# Editing a nanobody against a SKP1-like protein

The starting design is a nanobody whose three CDR loops rest on a largely helical face of a SKP1-like protein from Thalictroideae. All structures and binding effects described here are computed, not measured.

Target: MVEKKFLTLRTSDGETFKVEEDVILQSETIKQLVEDGCGDGQIPLANVTGNILTMVIEYCKYHLGNKKLGEEIKDWDDKFIDVDQKIIFDVILAANYMNIKGLLDLACVKISKMISGKPVPEIRKILGIEIHGFSEEEEEENRRWNLWAYED

Starting design: QVQLVESGGGLVQAGDSLRLSCAASGRSVSKYAMGWFRQALGKEREFVAVILRYIGRTYYTDSVKGRFTISRDNAKNTVYLQMNSLKPEDTAVYYCARSDEVLSDFEMSESEVDYWGQGTQVTVSS

Co-folded model of the target and the binder:
């Protein structure tokens, strides 16, 4: 009763989550909002859907106050992020928006492993760059943006 | 006006398998934590299994790990409990449960359940 605080988060798709403060303060973005006095109502997360926020909360709960062995943590993290690549990208965007370094690093490492050693057309598919309708100028910019993808 | 309707219960022998179904009305079961509880005669209702919202991670009480599998079919808005290698101690009324909350420990507690089914009896004879 005393000392247990909850925050209410509202996702971009209209879902509402009641979350223990300690869990979600792993987000530096949320921490800043609470410190600024903006935590008493619903905290809008304009860029995070309910399905992705569920994953964010799961990650934060597992990693809260954690004394587990590094190998155990790695095993859990690997299973946690073993999801469809579209979801991994959404997790990256959410972790970046919410400034959760551990989650961002985990998701970025997963994407890095997925593209490692693959030919450029497959990398483009994984990264969602192979969207039809690109103009010549857009394709040239995408090539420059993806210079790292041509590394052998 | 959420309705959860269980079916598939019955009398079976030890070692048999049985599949319970929970048909839900309304919004997709994928948007909620859906679970199974059971209550044996003279005992408190206990957690059995849960499938979490969206991606659908699953968790089980220790006594059923490896024998029971929770799943869902979003097109039919139905949750299943596949029960293999049944034992007499699995005899209970099985309840479908829905939680609209984010679960605090990856298992569903009774206090987190917002809607219950009416239950279906499973009896396992030795």
């Amino acid at each position: 009763m005393v000392e247990k605080k909850f925050l209410t988060l509202r996702t971009s798709d209209g879902e509402t989550f009641k979350v223990e403060e300690d869990v979600i303060l792993q987000s530096e973005t949320i921490k800043q909002l609470v410190e600024d006095g903006c935590g008493d109502g619903q905290i809008p997360l304009a860029n995070v859907t309910g399905n992705i926020l569920t994953m964010v909360i799961e990650y934060c709960k597992y990693h809260l106050g954690n004394k587990k062995l590094g190998e155990e943590i790695k095993d859990w993290d690997d299973k946690f992020i073993d999801v469809d690549q579209k979801i991994i990208f959404d997790v990256i965007l959410a972790a970046n928006y919410m400034n959760i370094k551990g989650l961002l690093d985990l998701a970025c490492v997963k994407i890095s492993k997925m593209i490692s050693g693959k030919p450029v057309p497959e990398i483009r598919k994984i990264l969602g760059i192979e969207i039809h309708g690109f103009s010549e100028e857009e394709e040239e910019e995408n090539r420059r943006w993806n210079l790292w993808a041509y590394e052998d | 006006q959420v309705q959860l309707v269980e079916s598939g219960g019955g009398l079976v022998q030890a070692g048999d398998s049985l599949r319970l179904s929970c048909a839900a009305s309304g919004r997709s079961v994928s948007k909620y934590a859906m679970g199974w509880f059971r209550q044996a005669l003279g005992k408190e209702r206990e957690f059995v299994a849960v499938i979490l919202r969206y991606i659908g991670r699953t968790y089980y009480t220790d006594s059923v790990k490896g024998r029971f599998t929770i799943s869902r079919d979003n097109a039919k808005n139905t949750v299943y409990l596949q029960m293999n290698s049944l034992k007499p101690e699995d005899t209970a009324v099985y309840y479908c449960a829905r939680s609209d909350e984010v679960l605090s420990d990856f298992e569903m507690s009774e206090s987190e359940v917002d809607y219950w089914g009416q239950g279906t009896q499973v009896t396992v004879s030795s």

Numbering runs sequentially along each chain. In the binder's CDR1, Arg27 forms a salt bridge with target Glu15. In CDR2, Tyr54 lies against target Gly50 and Asn51, and Ile55 against target Met55. Binder Arg57 pairs with target Glu58, and also rests on target Phe80 and hydrogen-bonds to its backbone. In CDR3, Val102 meets target Phe17 and Ile57, and Leu103 makes a backbone hydrogen bond to target Lys61. This design is the first running best.

1. If this binder is edited by I55V and L103V, it is predicted to bind the target less strongly. Both edits shorten a hydrophobic side chain, and valine may reach target Met55 less well than isoleucine. The mutant cannot be placed reliably, so neither edit can be singled out. The starting design stays.

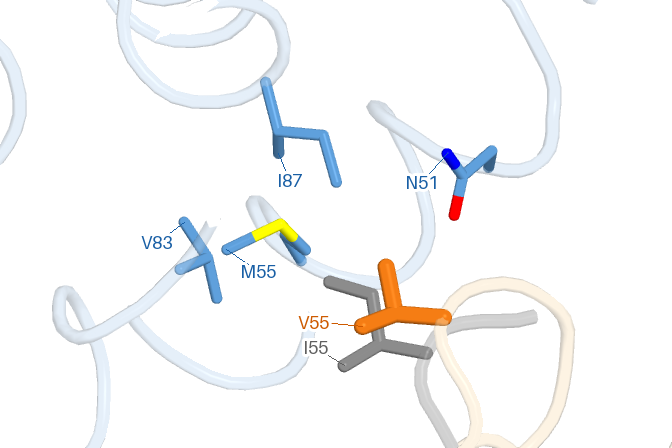
The I55V edit beside target Asn51, Met55, Val83 and Ile87, with the old side chain gray, the new one orange and target residues blue. Throughout, dashed lines are the polar contacts of just the one model drawn; the text counts only contacts that most of the models share.

2. If R57T and F106L are introduced, the computed verdict for binding is impairment. Threonine is short and neutral, so it probably cannot replace arginine against target Glu58 and Phe80. Binder Phe106 has no consistent contact beforehand, but without a trustworthy pose its part remains open. Both edits are dropped.

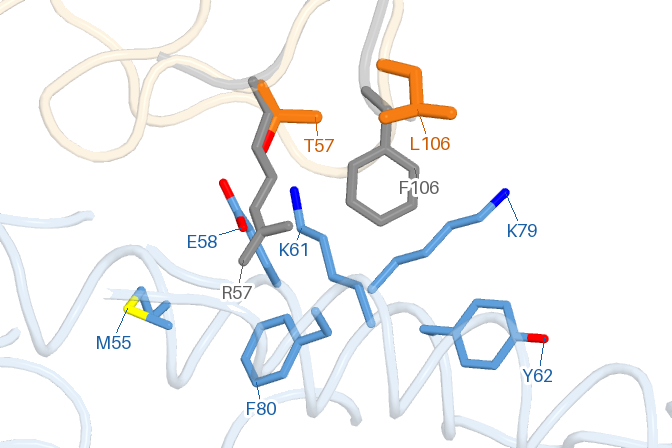
R57T and F106L, laid onto the earlier pose, near target Glu58, Tyr62, Lys79 and Phe80.

3. What L52K does, basically, is boost predicted binding. Leucine only grazes target Glu58, whereas lysine forms a salt bridge with it, so matching the charge is the likely benefit. Elsewhere, binder Glu101 pairs with target Lys61, and binder Val102 settles against target Thr54. This mutant becomes the running best.

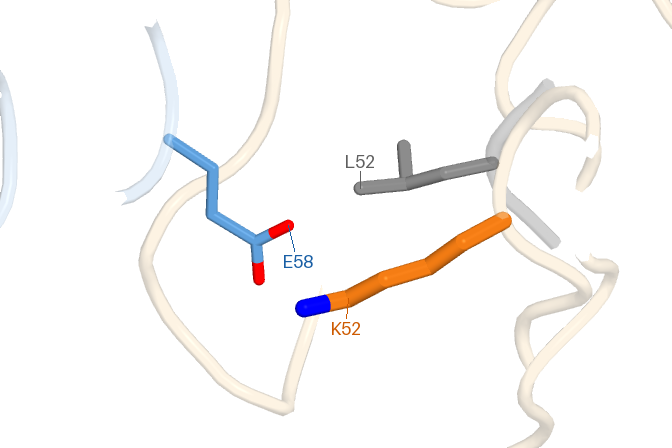
The L52K edit beside target Glu58.

4. If the running best is edited by K31R and K52R, it is expected to bind about as strongly. The arginines keep the lysines' salt bridges, to target Glu15 and Glu58 respectively, which suggests that either positive side chain serves. Binder Tyr54 gains a hydrogen bond to target Glu15 as binder Arg27 lets go of it. The edits are not kept.

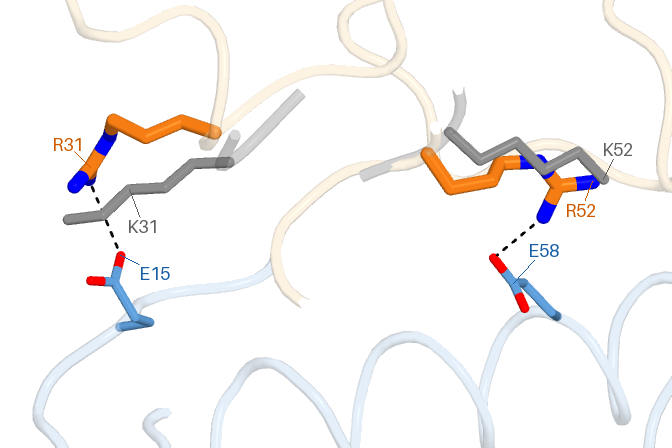
K31R and K52R with target Glu15 and Glu58.

5. If R57V is introduced, the predicted verdict is impairment. Arginine lies on target Phe80 and hydrogen-bonds to its backbone, while valine merely brushes target Val83. Binder Ser104 also loses its hold on target Tyr62 and Trp76. This lone edit suggests that the position needs arginine's reach and hydrogen-bond donors, and Arg57 stays.

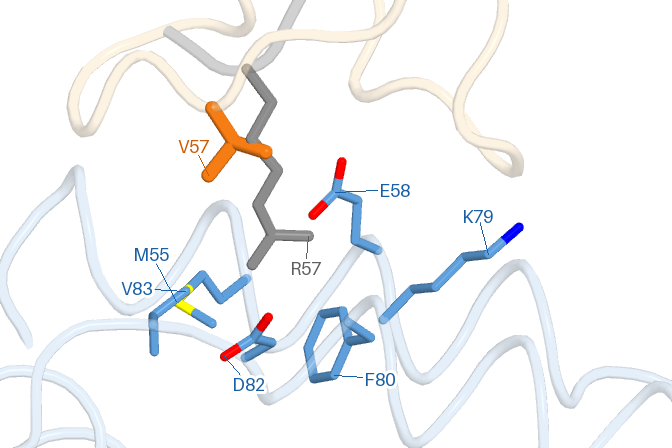
R57V among target Met55, Glu58, Phe80 and Val83.

6. What I55L and D105G do is strengthen modelled binding. Leucine keeps isoleucine's contacts with target Met55 and Ile87 and adds Asn51. Hydrogen bonds appear from binder Tyr54 to target Glu15 and from binder Arg57 to the backbone of target Lys79. Binder position 105 has no lasting contact either way, but glycine could alter the loop, so the credit cannot be divided. Both edits enter the running best.

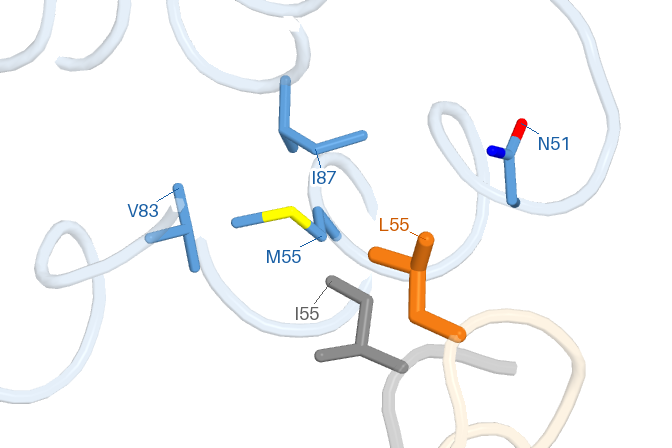
I55L among target Asn51, Met55, Val83 and Ile87.

7. If this binder is edited by K31R, K52G and L55I, it is predicted to bind far less strongly. Binder Arg31 still pairs with target Glu15, but glycine gives up the salt bridge to target Glu58, and isoleucine no longer reaches target Asn51. The missing lysine plausibly contributes, even though binder Arg57 now pairs with that glutamate. The running best stands.

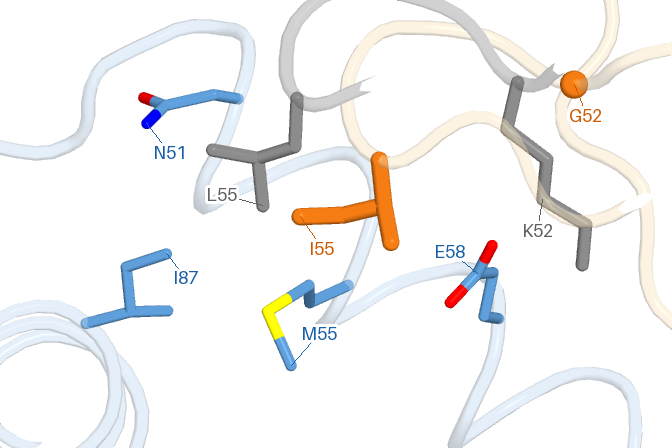
L55I and K52G with target Asn51, Met55, Glu58 and Ile87.

8. If V102Y and F106W are introduced, the computed verdict is essentially no change. Tyrosine keeps target Phe17 and Ile57, trading contact with Thr54 and Glu58 for Val19 and a hydrogen bond to the Lys18 backbone. Tryptophan covers target Trp76, Lys79 and Phe80, as phenylalanine by now does. Both sites appear to accept extra bulk without rewarding it, and neither edit is kept.

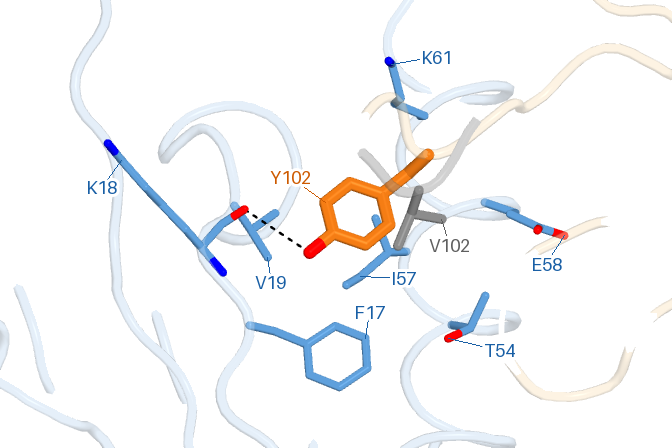
V102Y near target Phe17, Lys18, Val19 and Ile57.

9. What Y59R and S104D do is reduce predicted binding. Tyrosine lies against target Lys79, whereas arginine finds no stable partner, perhaps because like charges repel. Aspartate touches target Lys61 as serine does, without gaining a salt bridge. Binder Tyr54 also parts from target Glu15. The mutant is set aside.

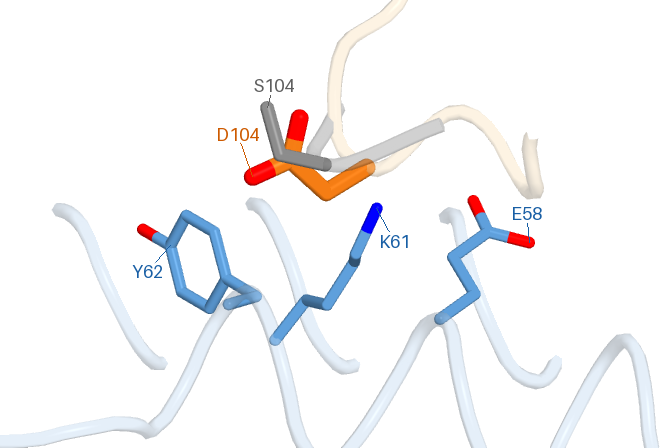
S104D beside target Glu58, Lys61 and Tyr62.

10. If the running best is edited by R53Y and S104G, it is expected to bind less strongly. Tyrosine keeps arginine's contact with target Thr54 and adds Glu58, but glycine only skims target Lys61 and Tyr62, and binder Tyr54 loses target Glu15 and Gly50. Removing a positive charge near glutamates or loosening CDR3 could each be responsible. Neither edit goes forward.

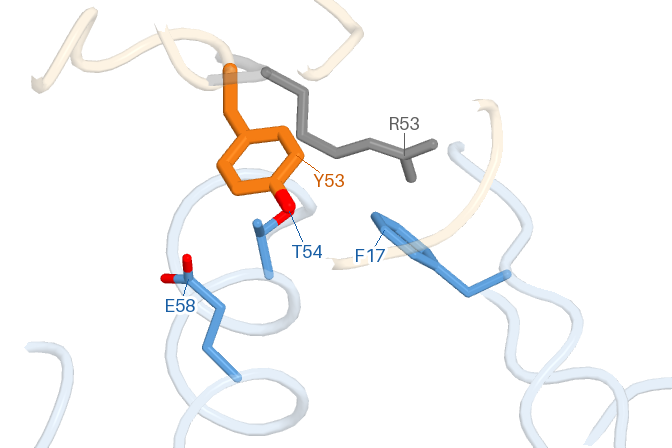
R53Y beside target Phe17, Thr54 and Glu58.

11. If Y54K, R57W and F106I are introduced, the predicted verdict is severe impairment. The edits remove a tyrosine bonded to target Glu15, an arginine bonded to the backbone of target Lys79 and Phe80, and a ring resting on target Trp76 and its neighbours. No dependable pose emerges to show which loss matters most. The running best is unchanged.

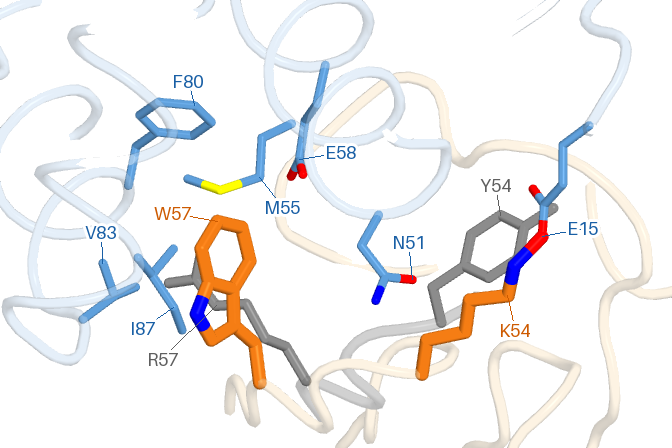
R57W and Y54K near target Glu15, Asn51, Glu58 and Phe80.

12. What K31R, L55G and L103D do is boost computed binding. The local contacts do not explain it: arginine keeps the salt bridge to target Glu15, aspartate is as peripheral as the leucine it replaces, and glycine surrenders packing against target Asn51, Met55 and Ile87. The pose shifts, however, perhaps because glycine makes room. Binder Arg53 now bonds to target Glu15 and Asn51, and binder Tyr54 reaches target Ile52, while binder Arg27 and Lys52 lose their salt bridges. All three edits are carried forward.

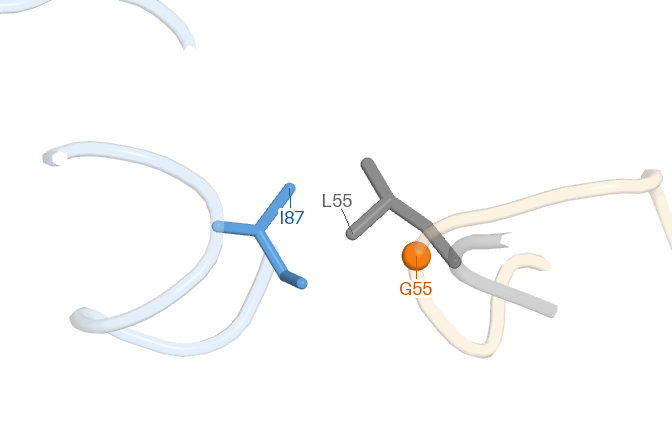
L55G beside target Ile87, with the old binder laid onto the new pose.

13. If this binder is edited by Y54S and R57W, it is predicted to bind much more weakly. In the shifted pose, the tyrosine sits among target Asn51, Ile52, Met55 and Ile87 and hydrogen-bonds to Asp90, while the arginine pairs with target Glu58. Serine presumably cannot fill that space, nor tryptophan supply the charge, although the mutant's placement is uncertain. Both edits are discarded.

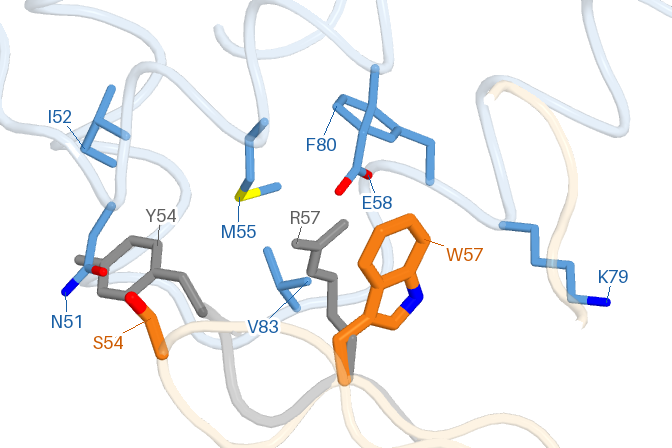
Y54S and R57W, laid onto the earlier pose, near target Asn51, Ile52, Met55 and Glu58.

14. If Y54R and Y59V are introduced, the modelled verdict is severe impairment. Arginine probably suits the greasy site around target Ile52 and Ile87 poorly, and valine removes the ring lying against target Lys79. The mutant has no reliable pose to confirm either idea, and both tyrosines stay.

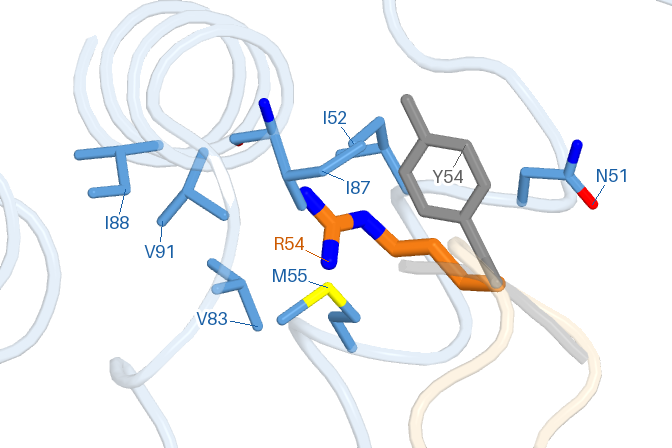
Y54R, laid onto the earlier pose, among target Asn51, Ile52, Met55 and Ile87.

15. What D103F and S104T do is improve predicted binding. Phenylalanine, like aspartate, hardly meets the target. Threonine preserves serine's contacts with target Lys61 and Tyr62 and the backbone hydrogen bond to Trp76, and adds packing against Glu58. Binder Lys52 also regains its salt bridge to that glutamate. The added methyl group may tighten the fit, though its effect is not isolated. Both edits join the running best.

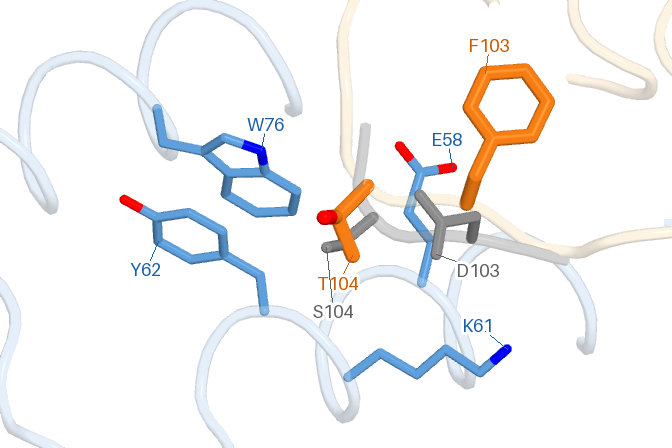
S104T and D103F with target Glu58, Lys61, Tyr62 and Trp76.

16. If the running best is edited by S30G and Y59D, it is expected to bind far less strongly. Glycine loses only a glancing contact with target Asn51, and aspartate replaces tyrosine's packing against target Lys79 with a salt bridge. Binder Arg53, however, loses its bonds to target Glu15 and Asn51, and the new charge pair apparently cannot compensate. The edits are dropped.

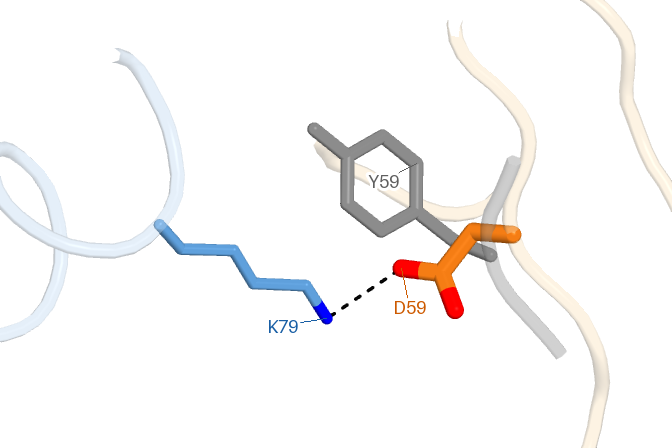
Y59D beside target Lys79.

17. If G55I and T104S are introduced, the computed verdict is a large impairment. Isoleucine restores packing against target Met55 and Ile87, while serine loses target Glu58. The salt bridges from binder Lys52 and Arg53 to target Glu58 and Glu15 both break, possibly because the added bulk disturbs the seating of CDR2. Neither edit is kept.

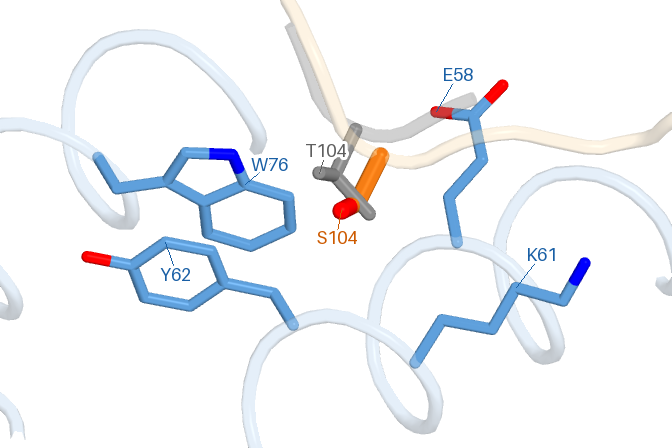
T104S with target Glu58, Lys61, Tyr62 and Trp76.

The best design overall is mutant 15, which is predicted to bind far more strongly than the starting design and has a confidently modelled interface. Relative to the start, it carries K31R, L52K, I55G, L103F, S104T and D105G.

Final design: QVQLVESGGGLVQAGDSLRLSCAASGRSVSRYAMGWFRQALGKEREFVAVIKRYGGRTYYTDSVKGRFTISRDNAKNTVYLQMNSLKPEDTAVYYCARSDEVFTGFEMSESEVDYWGQGTQVTVSS

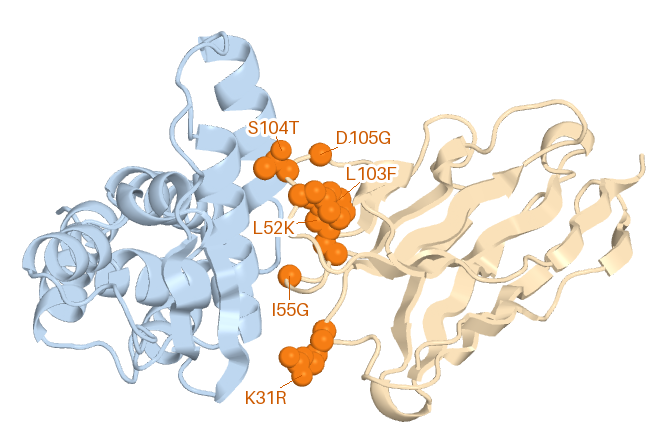
The whole final complex, with the target pale blue, the binder pale orange and side chains that differ from the start as orange spheres.

Against this target, the predictions favor positive side chains facing the glutamates: binder Arg31 and Arg53 at target Glu15, and binder Lys52 and Arg57 at target Glu58. The evidence is cleanest for positions 52 and 57, each edited alone. They also favor tyrosine at binder position 54, where a ring can lie among target Ile52, Met55 and Ile87 while bonding to Asp90, and at position 59, against target Lys79. In CDR3, valine suffices at 102 against target Ile57, threonine fits at 104 beside target Lys61 and Tyr62, and an aromatic ring at 106 covers target Trp76.

The predictions disfavor replacing binder Tyr54, Arg57 or Tyr59, removing the charge at 52 or 53, and putting aspartate or glycine at 104, though most of these edits come in combination. At binder position 55, glycine and leucine appear in improved mutants, while edits to the beta-branched valine and isoleucine appear in poorer ones. A new local contact seems to be worth little if it disrupts the charge pairs around it.